Side-chain substitutions in a nanobody directed at a DUF6922 domain-containing protein

A binder for this site must cover exposed hydrophobic side chains on a largely helical surface without stranding the charged groups around them. The target is a DUF6922 domain-containing protein from the Parcubacteria group, possibly a single domain of it, and the binder is a 118-residue nanobody. All structures and changes in binding described here are computed, and none is confirmed by measurement.

Target sequence: MKRLPEIFRSILWSYDFEKCDPKTMKNTIITNTIAYGDLDHWRWIKSFYGVSEVQKTLNNISVSAIRPSAIKLANIMFKS

Starting nanobody sequence: EVQLQASGGGLVQPGGSLRLSCAASGIIVSDYIMSWYRQAPGKQREVVATITPDGVIIYQDSVEGRFTISRDMAKNTVYLQMNSLKPEDTAVYFCNAYDVDDDEGDYWGQGTQVTVSS

Residues are numbered sequentially along each chain, not by an antibody scheme. In the starting model, the binder's framework residue Tyr37 hydrogen bonds to target Asp40 and Arg43, while its Val47 rests on target Asp38 and Leu39. In the binder's CDR2 loop, Thr52, Val56 and Ile58 meet target Ile76, Lys72 and Leu73, respectively. Its CDR3 loop engages target Arg43 through Asn96, Tyr98 and Asp106, and target Lys46 through the backbone of Val100. Each round modifies the best binder so far, called the incumbent, and is compared with it.

Round 1 puts methionine in place of Ile58 in CDR2 and tyrosine in place of Asp103 in CDR3. The variant is predicted to bind about as well as the starting design. Ile58 lies against target Leu73, whereas Asp103 only grazes target Ser47. The variant cannot be placed reliably on the target, so its contacts are unknown. Neither substitution is kept.

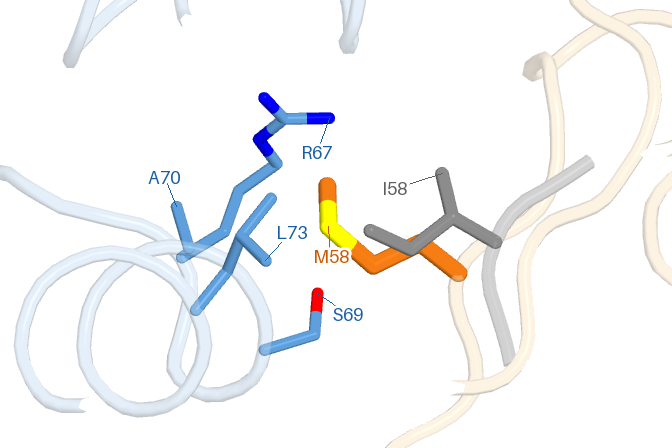
Methionine in place of Ile58 near target Arg67, Ser69, Ala70 and Leu73, with the old side chain gray, the new one orange and target residues blue. Each close-up shows one of several predicted models, with close polar atoms joined by dashes; the description keeps to bonds found in a majority of the models.

Round 2 places tryptophan at Tyr98 and asparagine at Val100, both in CDR3. Together they favor binding in the prediction. The larger ring of Trp98 keeps the contact with target Arg43 and also reaches Met77. Asn100 retains the backbone hydrogen bond to target Lys46, adds a second bond to that residue, bonds to the backbone of Ile76 and Met77, and lies against Met77. Broader nonpolar coverage and new polar pairing could both contribute, and the round does not separate them. This variant becomes the incumbent.

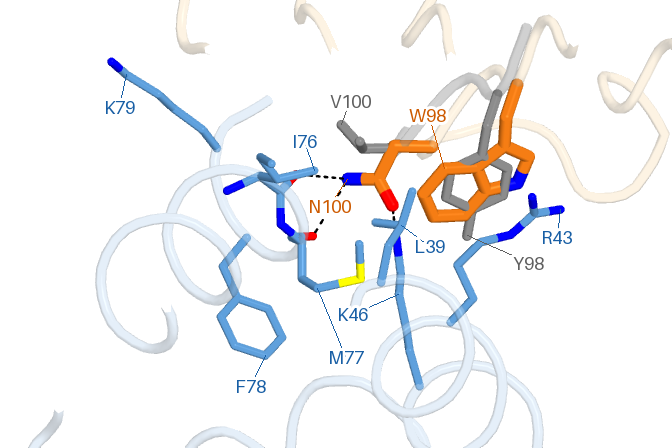
Tryptophan in place of Tyr98 and asparagine in place of Val100, with target Arg43, Lys46, Ile76 and Met77.

In round 3 the change is arginine in place of Ile33 in CDR1, with glutamate in place of Asp54 in CDR2. The predicted hold on the target is much looser. In the incumbent, Ile33 brushes target Ile76 and Asp54 forms a salt bridge with target Lys79. The variant has no dependable binding geometry. A charge beside the nonpolar Ile76 could be costly, as could a displaced salt bridge, but neither can be checked. The incumbent stays.

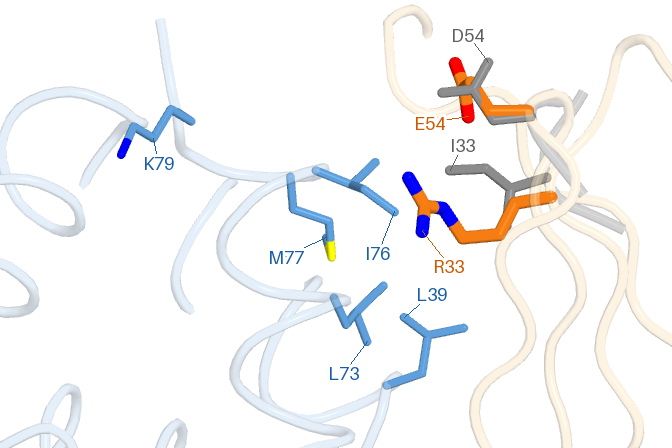
Arginine in place of Ile33 and glutamate in place of Asp54, with target Leu39, Leu73, Ile76, Met77 and Lys79.

Round 4 tests valine in place of Thr52 in CDR2. This variant is predicted to be about as effective a binder as the incumbent. Valine matches the shape of threonine, with a methyl replacing the hydroxyl, and both rest on target Ile76. The hydroxyl therefore appears dispensable, although the substitution is not adopted.

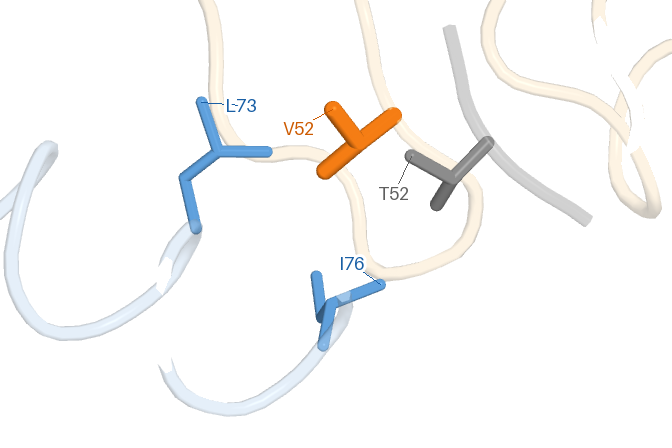
Valine in place of Thr52, beside target Leu73 and Ile76.

In round 5, isoleucine in place of Val56 in CDR2 favors predicted binding. Both side chains pack against target Lys72, whose long hydrocarbon stem offers a nonpolar surface. The extra carbon may cover that stem more fully, but no new partner appears to explain the gain. Ile56 enters the incumbent.

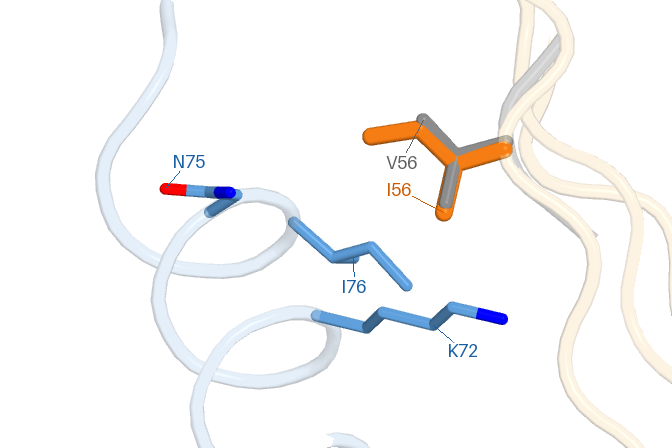
Isoleucine in place of Val56, with target Lys72, Asn75 and Ile76.

Round 6 combines phenylalanine in place of Ile33 with glutamine in place of Asp54. The computed hold tightens. Where Ile33 only skims target Ile76, Phe33 packs against Leu39, Leu73, Ile76 and Met77, a hydrophobic cluster well suited to an aromatic ring. Asp54 has no steady partner in this incumbent, whereas Gln54 lies on target Ile76.

Elsewhere, binder Thr50, Ile56 and Asn100 gain contacts with target Leu39, Ile76 and Met77, respectively. Binder Gln44 and Val47 lose theirs with target Glu6 and Leu39, and the backbone bond from binder Ile57 to target Lys72 disappears. Better burial of the cluster plausibly outweighs these losses, though the gain belongs to the pair. Both substitutions are carried forward.

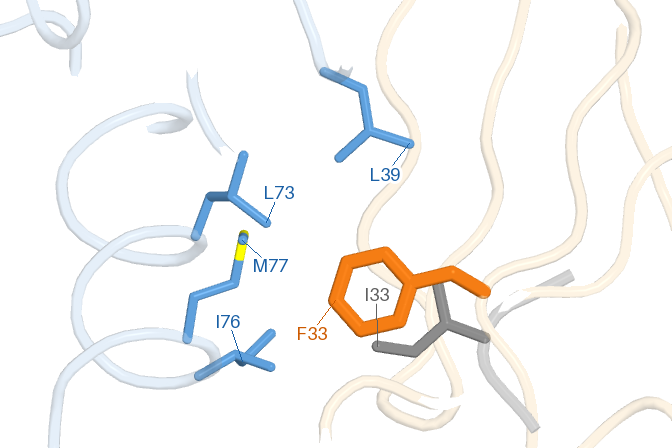
Phenylalanine in place of Ile33, among target Leu39, Leu73, Ile76 and Met77.

Round 7 introduces glutamine in place of Trp98 and isoleucine in place of Asn100. The variant is predicted to be a far weaker binder, and no reliable pose emerges. It gives up both the ring that spans target Arg43 and Met77 and the amide available to bond with target Lys46 and the Ile76 backbone. Either loss could matter. The incumbent is retained.

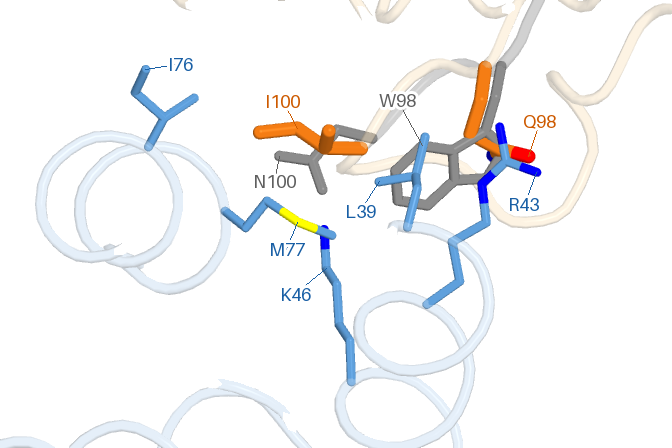
Glutamine in place of Trp98 and isoleucine in place of Asn100, with target Arg43, Lys46, Ile76 and Met77.

In round 8, methionine in place of Asn100 has an essentially neutral influence on predicted binding. The backbone bond to target Lys46 persists, the other hydrogen bonds go, and Met100 packs on target Ile76 as well as Met77. Nonpolar contact from a flexible chain seems to compensate for the lost polar pairing. Asn100 remains.

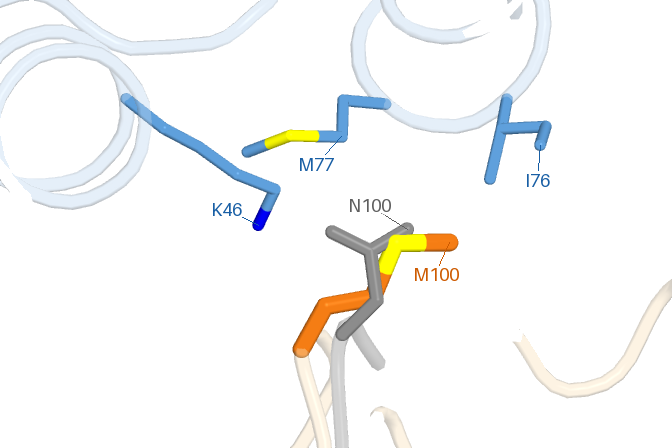
Methionine in place of Asn100, next to target Lys46, Ile76 and Met77.

The change in round 9 is glutamate in place of Thr52. The predicted hold is looser. Both residues make only marginal contact with target Leu73 and Ile76, so the contacts do not explain the difference. A carboxylate may pay a desolvation cost beside these nonpolar groups without finding a compensating charge. Thr52 is kept.

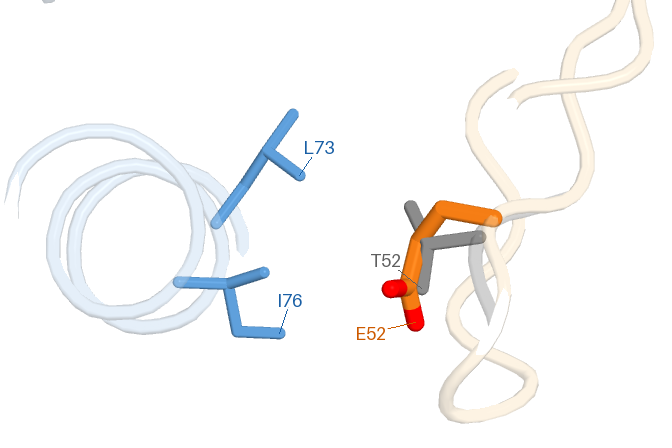
Glutamate in place of Thr52, near target Leu73 and Ile76.

Round 10 pairs isoleucine in place of Thr50 with serine in place of Thr52, both in CDR2. The result is a much weaker binder by prediction, with no trustworthy placement on the target. In the incumbent, Thr50 rests on target Leu39 and Thr52 lies at the edge of Leu73 and Ile76. Crowding at the first position or loss of a methyl at the second might be responsible. The pair is discarded.

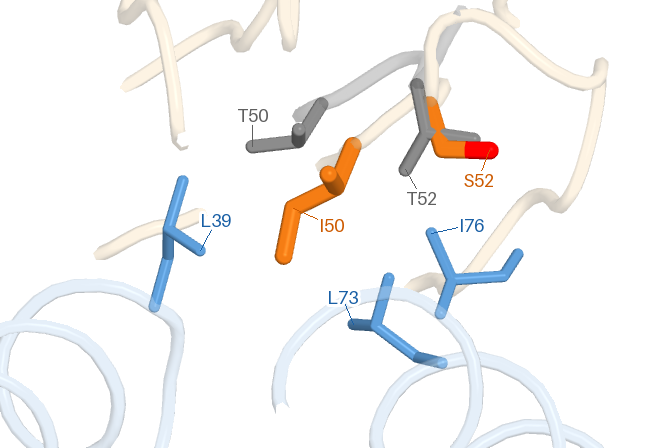
Isoleucine in place of Thr50 and serine in place of Thr52, with target Leu39, Leu73 and Ile76.

In round 11, valine in place of Ser35 in CDR1 and arginine in place of Asn100 strongly disfavor computed binding. Val35 turns a glancing contact with target Leu39 into packing. Arg100 lies along target Lys46 and Met77 and bonds to the backbone of Ile76 and Lys79, but keeps only its backbone bond to Lys46. Binder Tyr37, Gln44 and Val47 gain contacts with target Arg43, Glu6 and Leu39, respectively, while binder Phe33 loses target Leu73. A positive charge near two lysines, or disturbed seating of Phe33, may outweigh the added contacts. The incumbent stands.

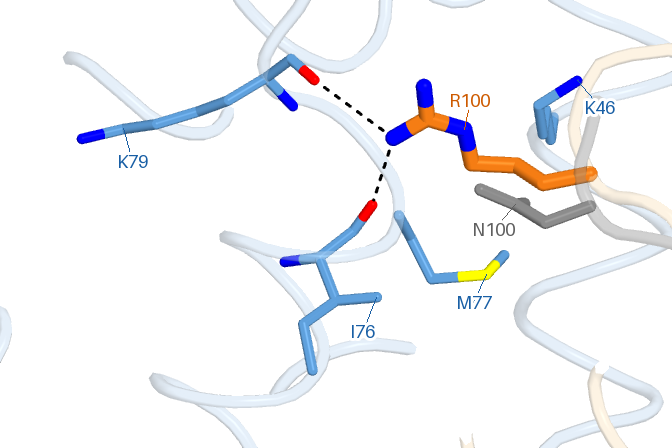
Arginine in place of Asn100, with target Lys46, Ile76, Met77 and Lys79.

Round 12 uses valine in place of Ile56 and phenylalanine in place of Asn100. The modelled hold loosens. Val56 still touches target Lys72 and Ile76. Phe100 packs on target Lys46 and Met77 but retains only the backbone hydrogen bond, while binder Trp98 gains packing and Asp103 a salt bridge with that lysine. A rigid ring may replace the amide less well than methionine does, but the substitution at 56 also reverses the gain of round 5. Neither is kept.

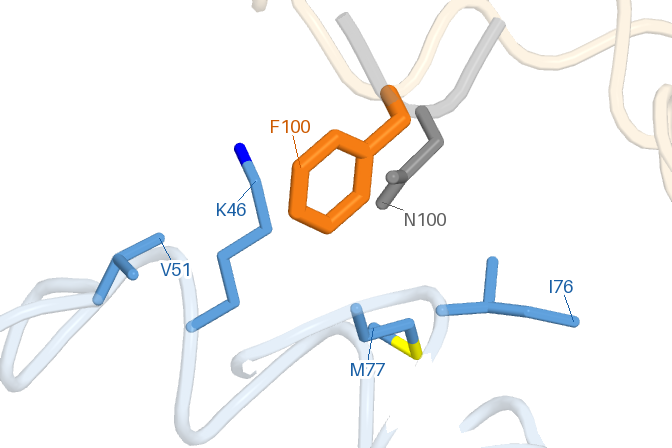
Phenylalanine in place of Asn100, with target Lys46, Val51, Ile76 and Met77.

Round 13 again has valine in place of Ile56, now with arginine in place of Ile58. The variant is predicted to be a stronger binder than the incumbent. Val56 keeps both its target partners. Ile58 meets only target Leu73, whereas Arg58 lies along Ser69, Ala70 and Leu73 and hydrogen bonds to Ser69. Binder Val47 also regains target Leu39. Arginine's nonpolar stem and polar tip suit this mixed surface, although it is not tested alone. Both substitutions pass into the incumbent.

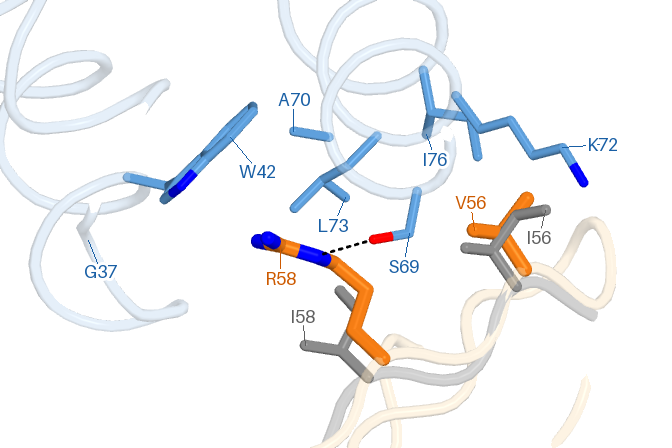
Valine in place of Ile56 and arginine in place of Ile58, with target Ser69, Ala70, Lys72, Leu73 and Ile76.

In round 14, isoleucine in place of Thr52 and aspartate in place of Asn100 disfavor predicted binding. Ile52 adds target Leu73 to the contact with Ile76, and Asp100 forms a salt bridge with target Lys46 but leaves Met77. Binder Phe33 and Val56 both lose target Ile76, and binder Arg58 no longer packs on target Ser69. The new contacts seem to come at the expense of the surrounding fit, though either substitution could be the cause. The incumbent is unchanged.

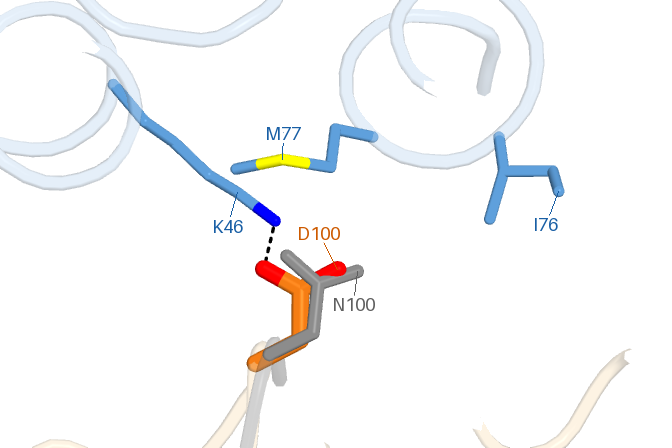
Aspartate in place of Asn100, beside target Lys46, Ile76 and Met77.

The change in round 15 is glycine in place of Asp103 and glutamate in place of Asp106, both in CDR3. The predicted hold is neither appreciably tighter nor looser. Position 103 has no steady partner before or after, and Glu106 preserves the salt bridge with target Arg43. That pairing apparently tolerates a longer acid. The variant is not taken up.

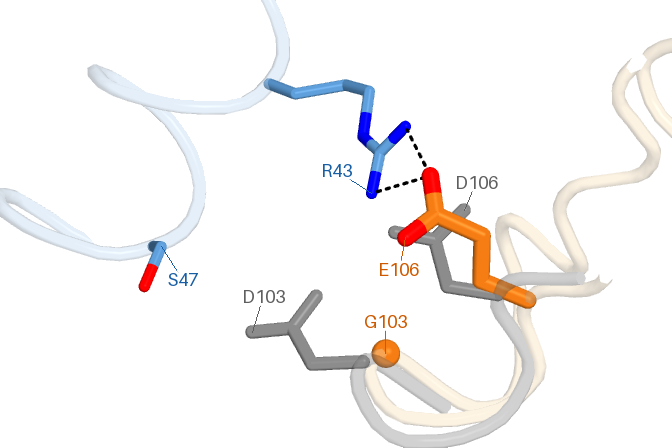
Glycine in place of Asp103 and glutamate in place of Asp106, with target Arg43 and Ser47.

Round 16 sets leucine in place of Ile57 in CDR2, alongside glycine in place of Asp103. The variant is expected to bind about as well as the incumbent. Either residue at 57 merely grazes target Ser69, and position 103 stays free. Binder Arg58 gains a hydrogen bond to the backbone of target Gly37, without evident benefit. The incumbent remains.

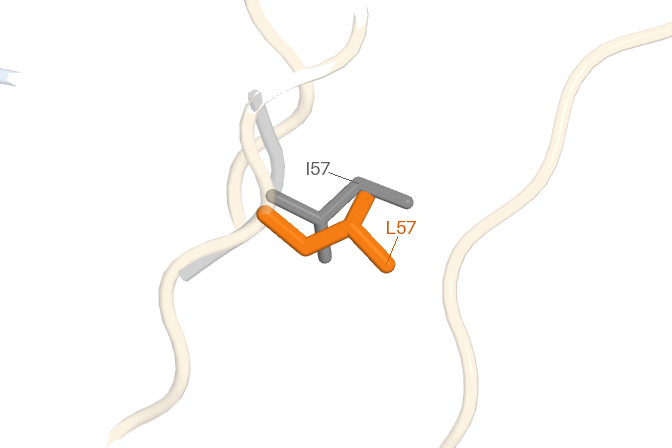
Leucine in place of Ile57, with no target residue close enough to be drawn.

In round 17, glycine in place of Asp103 on its own is about neutral for predicted binding. Neither residue contacts the target steadily. This suggests that the two preceding results do not conceal large opposing effects. Asp103 is retained.

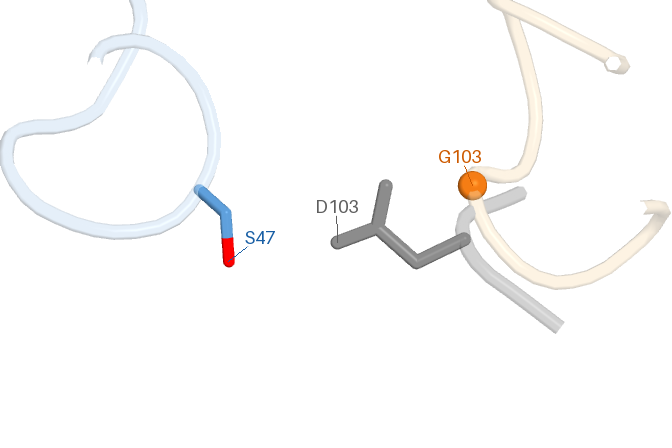
Glycine in place of Asp103, near target Ser47.

Round 18 brings glutamate in place of Gln54 and lysine in place of Arg58. The computed hold is looser. Glu54 still lies on target Ile76, but now puts a charge against it. Lys58 keeps only the contact with target Ala70, losing Ser69 and Leu73, and brings its charge close to target Arg67. Lost packing, repulsion and desolvation may all contribute. The incumbent is kept.

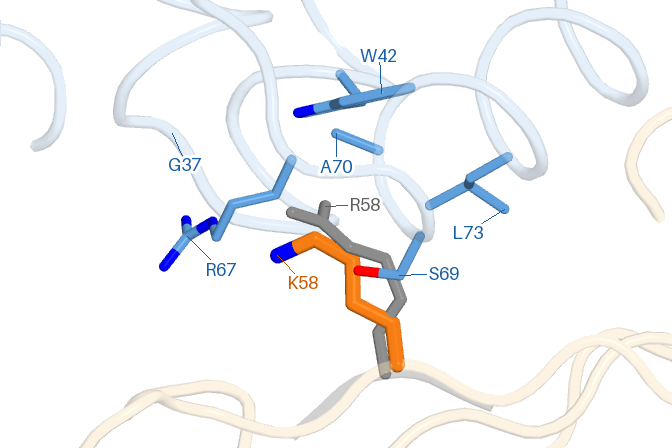
Lysine in place of Arg58, with target Arg67, Ser69, Ala70 and Leu73.

The best design overall is that of round 13. It differs from the start by Phe33, Gln54, Arg58, Trp98 and Asn100, with position 56 back at valine. It is predicted to bind far better than the starting design, and its modelled interface is of moderate confidence.

Final nanobody sequence: EVQLQASGGGLVQPGGSLRLSCAASGIIVSDYFMSWYRQAPGKQREVVATITPQGVIRYQDSVEGRFTISRDMAKNTVYLQMNSLKPEDTAVYFCNAWDNDDDEGDYWGQGTQVTVSS

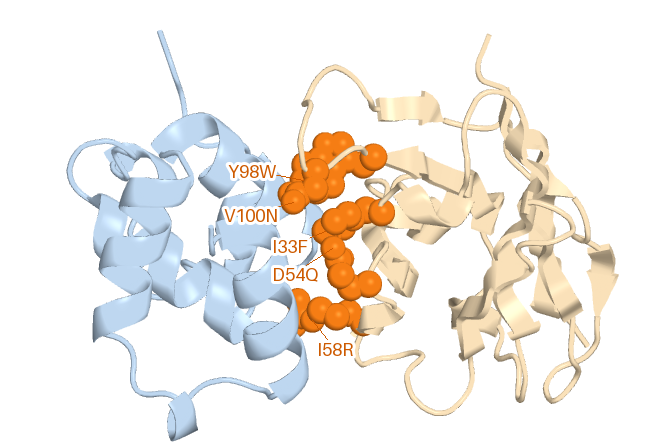
The final complex, with the target pale blue, the binder pale orange and the side chains that differ from the start as orange spheres.

The predictions favor a binder that covers the target's Leu39, Leu73, Ile76 and Met77 with nonpolar surface and meets the polar rim with matching groups. The favored combination has aromatic rings at binder position 33, over that cluster, and at 98, across target Arg43 and Met77. Around target Ile76 it has threonine or valine at 52, neutral glutamine at 54 and a branched aliphatic residue at 56, where isoleucine is preferred in the only isolated comparison. Arginine at 58 follows target Ser69, Ala70 and Leu73, and position 100 accepts asparagine or methionine beside target Lys46 and Met77. Binder Tyr37, Val47 and Thr50 cover target Asp38 to Asp40, while Asp61 and an acid at 106 pair with target Arg67 and Arg43, respectively. The substitutions tried at 57 and 103 matter little.

The predictions argue directly against glutamate at 52. With the caveat that these come from paired substitutions, they also caution against charge at 33 or 100, phenylalanine at 100, glutamate at 54, lysine at 58, giving up Trp98 and Asn100 together, and added bulk at 35, 50 or 52 beside the hydrophobic cluster.